Nanobody variants against the PH domain of yeast sterol 3-beta-glucosyltransferase

A phenylalanine, set in a loop between a tyrosine and a proline, is the most distinctive residue of this site on the PH domain of Saccharomyces cerevisiae sterol 3-beta-glucosyltransferase. A strand follows it, and an acidic loop lies nearby.

Target sequence: SVKMSGNLNIRTKLIRSTRYWCVLKNHLFSMYTSSTELYFPVLTIDLREVQKIETQKHTLNGSATKTFKLYTDESTFKFNADSEFSAKSWVNALKKEQF

Starting nanobody, 122 residues: QVQLVESGGGVVQAGGSLRLSCAASGSIVSLLPMAWYRQAPGNVRRLVAAISADGRVTNYEDSVRGRFTISRDNAENTVSLQMNSLKPEDTAIYYCNVLGRYYRPRGEPESWGQGTQVTVSS

Predicted complex (target, then binder):
């Protein structure tokens, strides 16, 4: 049932980054303030409505690959994973649930 | 698409009880937390009670805690609000919907039902 879960740092249109426990289940990508209270997410994204999911490929120091983005009609959601491997794993899992 | 139909409202004297029902359509609803909201004339719609997707966890606005009980039946895709010890300040149109921020495509407005009027006379 749960396809993937873990902490991600999430940045919206504000500068500051907030760390959430993220859960992928069915087509829903949900974000929680705690990994132990998975009842009321602060945000849920229906992945079937996401136009594009991509890793960020380049920075001045070449280490931007921990970042991935979800593009929608109205917003871009920017996520930082704890490692490049984690970011790629998230992107692969999220793409599988888009369709 | 999620469609929501509220029912069970009416006129009741202070101290009375009413039970509201929300029929929800769409297969995804049983995967989402749900809530009841209310809107008095001239005011914004405010959260009253919320229930987790599996029905095991609930939360309430302080002014209704101990008087209202939210429940759900995922087999019938319904959410209910039992309202006891009603007060005139509970007078409002009551709506059910998905709790929290749920991204909707293409900027479409949030889908709300017509609501159900609750009027509590003193």
């Amino acid at each position: 049932s749960v396809k993937m879960s873990g902490n991600l740092n999430i940045r919206t249109k504000l500068i500051r980054s907030t760390r959430y426990w993220c859960v992928l289940k069915n087509h829903l990508f949900s974000m929680y303030t705690s990994s132990t209270e998975l009842y009321f997410p602060v945000l849920t994204i229906d992945l079937r409505e996401v136009q594009k999911i991509e890793t960020q490929k380049h920075t001045l120091n070449g280490s931007a690959t921990k970042t991935f983005k979800l593009y929608t009609d109205e917003s871009t959601f920017k996520f930082n994973a704890d490692s490049e491997f984690s970011a790629k794993s998230w992107v692969n899992a999220l793409k599988k649930e888009q369709f | 698409q999620v469609q929501l139909v509220e029912s069970g409202g009416g006129v009741v004297q202070a101290g009375g009880s009413l039970r509201l029902s929300c029929a929800a359509s769409g297969s995804i609803v049983s995967l989402l937390p749900m809530a009841w909201y209310r809107q008095a004339p001239g005011n914004v719609r405010r959260l009253v009670a919320a229930i987790s997707a599996d029905g095991r966890v609930t939360n309430y606005e302080d002014s209704v805690r101990g008087r209202f009980t939210i429940s759900r039946d995922n087999a019938e895709n319904t959410v209910s609000l039992q309202m006891n010890s009603l007060k005139p300040e509970d007078t409002a149109i009551y709506y059910c919907n998905v709790l929290g921020r749920y991204y909707r495509p293409r900027g479409e407005p949030e889908s709300w039902g017509q609501g159900t009027q609750v009027t509590v006379s003193s």

All structures were predicted, and every outcome was computed from their interfaces rather than measured. Numbering is sequential along each chain, with no antibody scheme. Substitutions were always in the binder, and each variant was compared with the baseline, the best design up to that point.

1. R101L changed an arginine in CDR3 of the starting design, which had no reliable pose and hence no assignable contacts. The variant ranked far better and became the baseline. L101 packed against target strand residue T44. A medium-sized nonpolar side chain probably suited the threonine's methyl group better than a long, charged one.

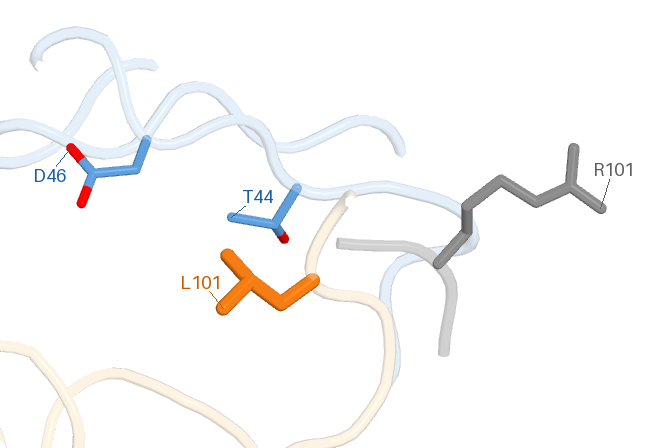
R101L near target T44 and D46, with the old binder laid onto the new pose, the old side chain gray, the new one orange and target residues blue. Dashes in these pictures mark polar contacts in a single prediction; the text follows the consensus of the predictions, so the two can differ.

2. L31Y+Y103R+R106K spanned CDR1 and CDR3. L31 had rested on target L28 and R106 on target E74, while Y103 had no lasting contact. The predicted effect was positive, and all three were carried forward. Y31 reached target N26 as well as L28, R103 stayed free, and K106 only grazed E74. Binder Y102 also gained packing on target I45. No single substitution could be credited.

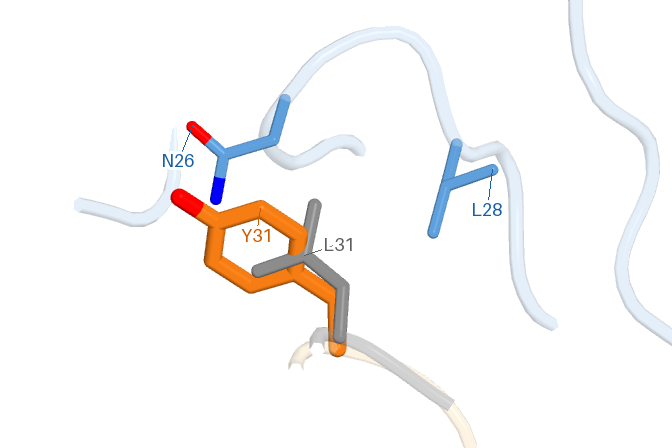
L31Y with target N26 and L28.

3. L32D+D54Q+G100R involved all three CDRs. L32 had packed on target L28 and T44, D54 had brushed target Y39, and G100 had formed a backbone hydrogen bond with T44. The modelled interaction became much weaker, so the baseline stayed. No reliable pose remained. A charge in place of a packing leucine, or bulk at the glycine, could each have been responsible.

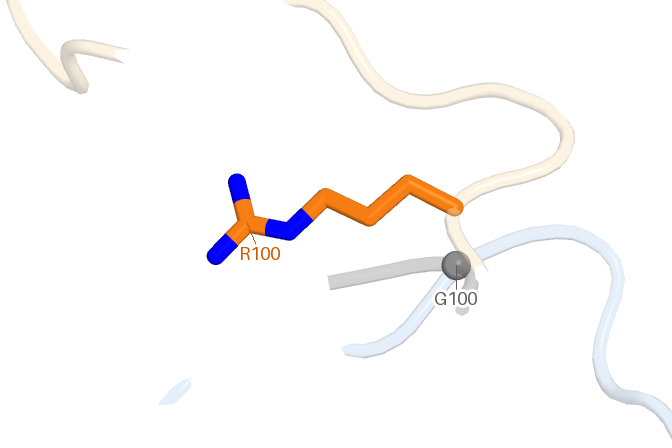
G100R, with the variant laid onto the earlier pose and no target residue close enough to draw.

4. K106R restored arginine where the CDR3 lysine had lightly touched target E74. The ranking hardly moved, and lysine was retained. The arginine made similarly slight contact, while binder R104 lost its packing on target D73. Either positive side chain seemed acceptable beside this acidic loop.

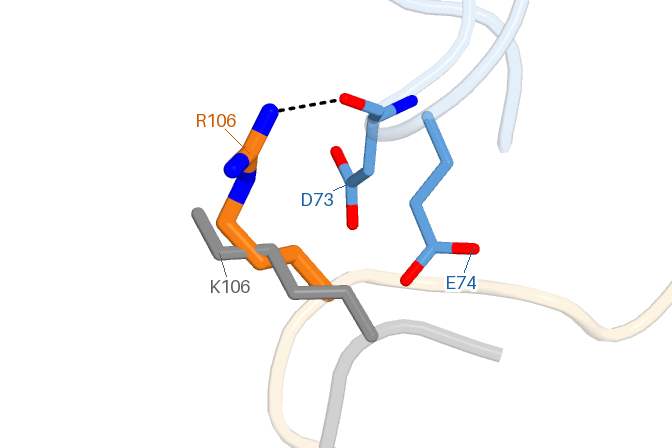
K106R with target D73 and E74.

5. S52T+G100K+Y102R+R104N altered CDR2 and CDR3. S52 had packed on target Y39, and G100 and Y102 had both paired with the backbone of target T44. Y102 had also lain against target L43, I45, T72 and F77 and hydrogen-bonded to T72 and S75, while R104 had formed salt bridges with target E49 and D73. This variant ranked far lower and was dropped. It could not be placed with confidence. Disturbed strand pairing, a missing aromatic ring and a lost charge were all plausible causes.

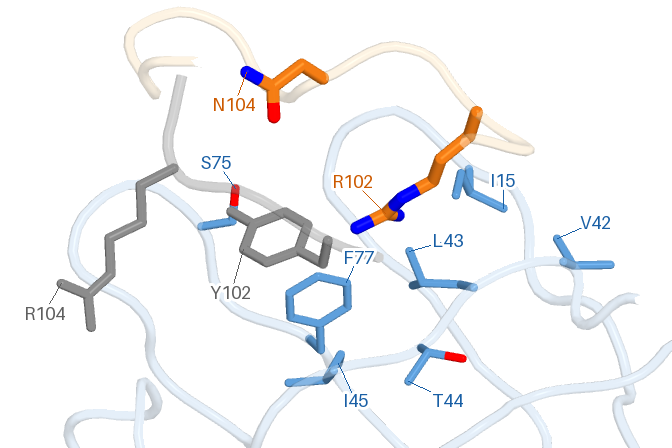
Y102R and R104N, laid onto the earlier pose, with target I15, V42 to I45, S75 and F77.

6. I28T replaced a CDR1 isoleucine that had packed on target L28. It ranked worse, and isoleucine stayed. Threonine still met the leucine, but its smaller, more polar side chain presumably made a poorer partner for a hydrocarbon surface.

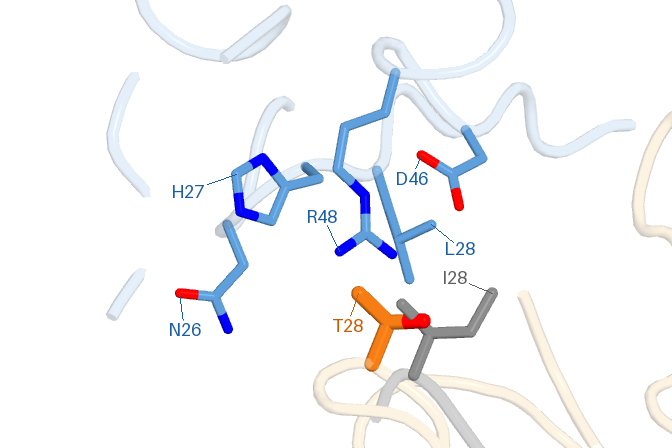
I28T with target N26, H27, L28, D46 and R48.

7. D54E lengthened a CDR2 aspartate that had skimmed target Y39. The predicted effect was neutral, leaving the baseline in place. E54 had no persistent contact, and binder K106 settled against target E74. Position 54 appeared peripheral.

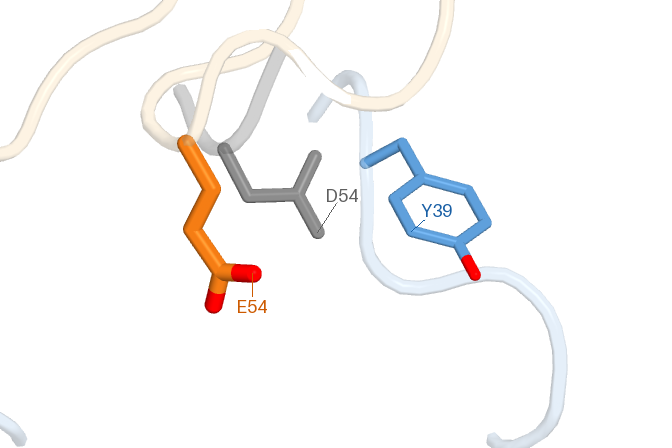
D54E with target Y39.

8. L101S exchanged the CDR3 leucine lying on target T44 for serine. The modelled interaction weakened sharply, and leucine was kept. The pose became unreliable, as it had been with arginine. Together these single substitutions suggested a need for nonpolar bulk here, beyond simply the absence of charge.

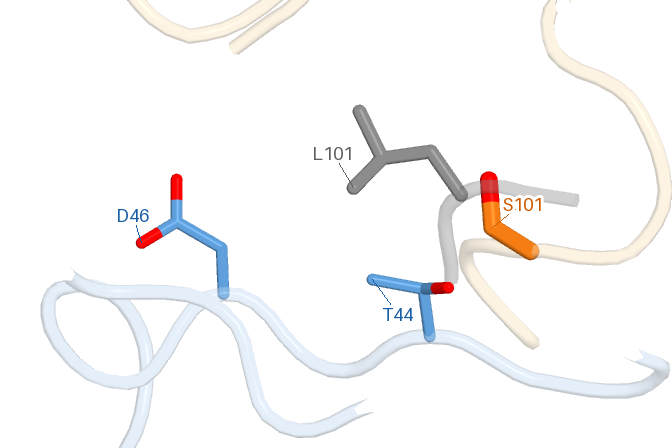
L101S with target T44 and D46.

9. Y31L+P33A+R103Y+K106R reversed variant 2 and also changed a CDR1 proline. Y31 had packed on target N26 and L28, and P33 on target F40 and P41; R103 had been free, and K106 had grazed target E74. The combination ranked lower and was not adopted. L31 met only L28, and A33 merely brushed target Y39, F40 and P41. Y103 lightly touched target T44 and D46, as R106 did D73 and E74. Binder N59 gained packing on F40, but binder I28, L32 and R104 each lost some. Removing the proline ring may have hurt, although undoing variant 2 could also explain the decline.

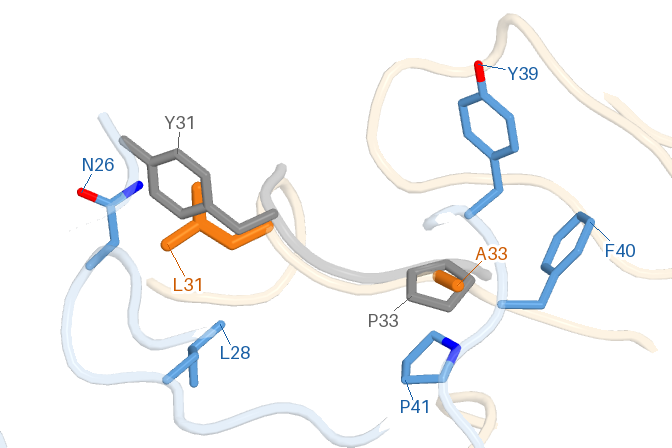
Y31L and P33A with target N26, L28, Y39, F40 and P41.

10. I51L swapped isomers at a CDR2 position in marginal contact with target F40. It ranked level with the baseline, which was retained. Leucine was equally marginal, and binder R104 lost packing on target D73. The branching of this side chain seemed to matter little.

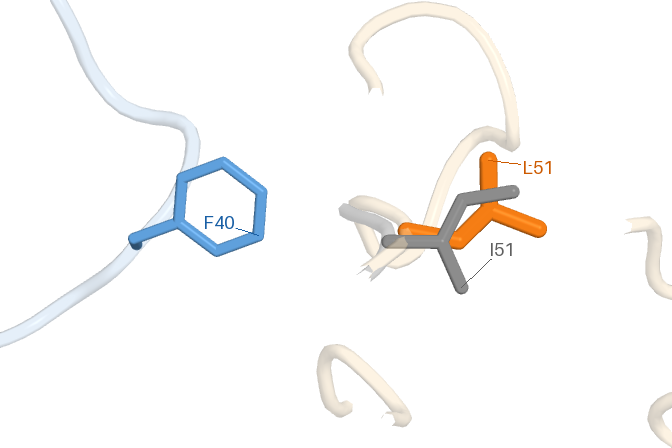
I51L with target F40.

11. S30N+L99M+R103V+P109S changed CDR1 and CDR3. Only L99 had held a steady contact, against target F40. The modelled interaction grew stronger, making this the new baseline. M99 remained on F40, and the other three still had no regular partner. Binder I28 gained packing on target D46 and binder K106 on target E74, while binder Y102 traded packing on target L43 and I45 for S75. Flexible methionine may have fitted the aromatic ring well, but indirect effects on loop shape were also possible.

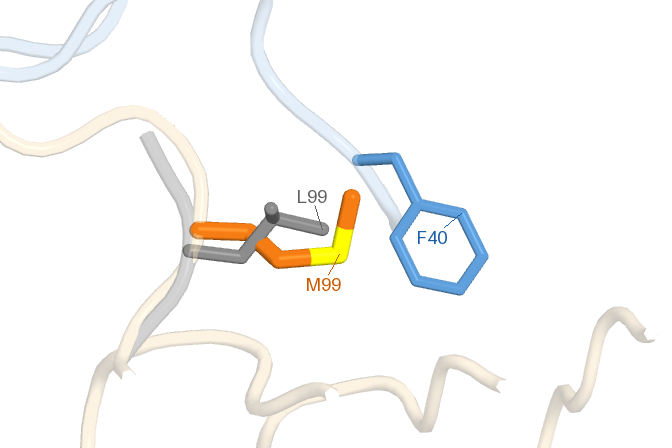
L99M with target F40.

12. E108L replaced a CDR3 glutamate with no lasting target contact. The predicted effect was strongly negative, so glutamate stayed. Leucine found no partner either, but binder K106 lost both its packing and its backbone hydrogen bond to target E74. Direct contacts at 108 did not explain the result; the glutamate may have supported the loop's conformation.

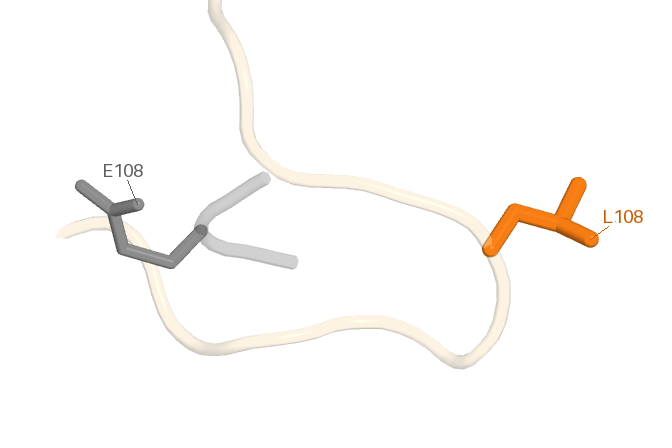
E108L, with the old binder laid onto the new pose and no target residue close enough to draw.

13. Y31L, this time alone, removed the CDR1 tyrosine that now rested on target N26. The variant ranked about the same, and tyrosine was kept. Leucine packed on both N26 and target L28, suggesting that the ring and hydroxyl were dispensable in this background.

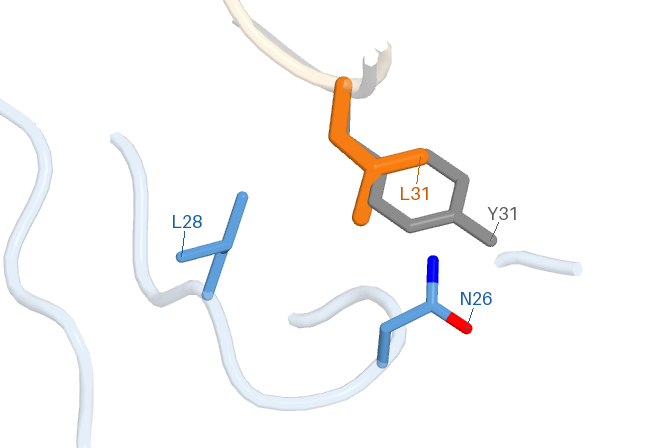
Y31L with target N26 and L28.

14. L101N+Y102F+R104N+P105I rewrote the middle of CDR3. L101 had packed on target T44. Y102 had paired with the T44 backbone, hydrogen-bonded to target T72 and S75, and packed on those two and target F77. R104 had held a salt bridge to target D73 and, like P105, had lain against target E74. The design ranked far worse and was discarded. The pose shifted: N101 hydrogen-bonded to the backbone of target V42 and packed on target L43, and N101 and binder V103 took over the T44 pairing from positions 100 and 102. F102 moved onto T44 and target D46, N104 and I105 ended up by target E49, and CDR1 lost packing. The loop had apparently slipped along the strand into a poorer register.

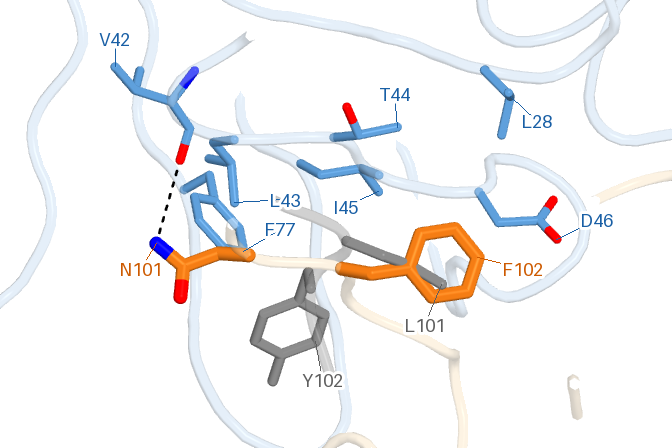
Y102F and L101N with target L28, V42 to D46, and F77.

15. I51Y+Y102F+P105A+K106I altered CDR2 and CDR3. I51 had grazed target F40, Y102 had made the contacts just described, and P105 and K106 had packed on target E74, with K106 adding a backbone hydrogen bond. The predicted effect was heavily negative, and the baseline stood. F102 kept the T44 pairing and packed on target L43, T72 and F77, but lacked the hydroxyl for bonding to T72 and target S75. Y51 stayed marginal, A105 only brushed target D73 and E74, and I106 packed on them without the hydrogen bond. Binder I28 and L101 lost packing, while binder S52, N59 and R104 gained some. The missing polar interactions were a likely cost, though none was isolated.

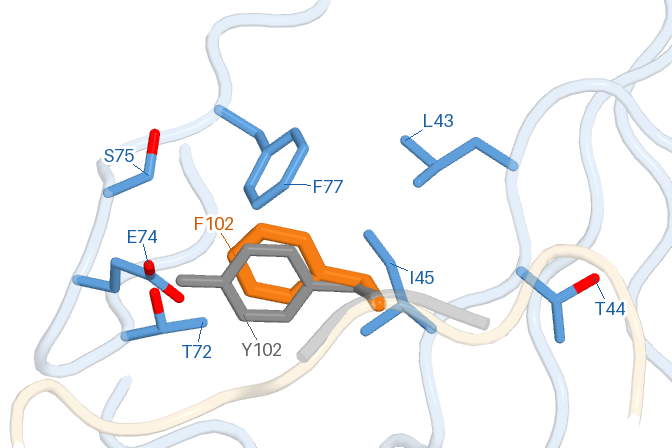
Y102F with target L43, T44, I45, T72, E74, S75 and F77.

16. I51A shortened the CDR2 isoleucine at the edge of target F40. It ranked lower, and isoleucine remained. Alanine still grazed F40; binder Y31 gained packing on target L28, and binder K106 lost its backbone hydrogen bond to target E74. Since leucine had been tolerated, bulk here may have supported the nanobody's own structure.

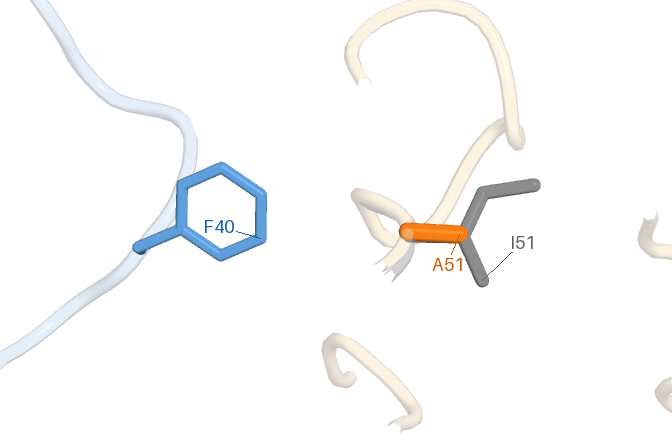
I51A with target F40.

The best design overall was variant 11, which ranked far better than the start and had a confidently predicted interface. It carried S30N+L31Y+L99M+R101L+Y103V+R106K+P109S.

Final sequence: QVQLVESGGGVVQAGGSLRLSCAASGSIVNYLPMAWYRQAPGNVRRLVAAISADGRVTNYEDSVRGRFTISRDNAENTVSLQMNSLKPEDTAIYYCNVMGLYVRPKGESESWGQGTQVTVSS

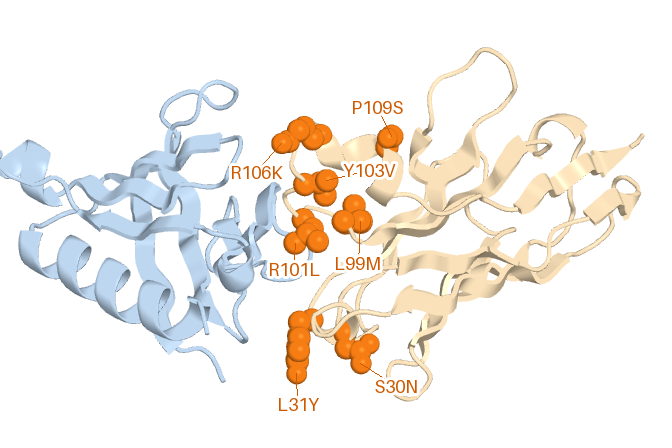
The final complex, with the target pale blue, the binder pale orange and side chains that differ from the start as orange spheres.

The predictions favored a CDR3 paired with the backbone of target T44 through G100 and Y102, with leucine between them; serine or arginine at 101 left no reliable pose. They favored nonpolar cover for target L28 from binder I28 and L32, and for the target Y39 to P41 loop from binder P33, A50, V57 and M99. Tyrosine at 102 supplied a ring for target F77 and hydrogen bonds to target T72 and S75, while positive R104 and K106 complemented target D73 and E74. Binder S27 added a hydrogen bond to target R48.

The models tolerated conservative exchanges at binder 31, 51, 54 and 106. They disfavored threonine at 28, alanine at 51 and leucine at 108, even though the last two positions had little or no target contact. Changes to G100 or Y102 also appeared best avoided, although these were only ever tried in combinations.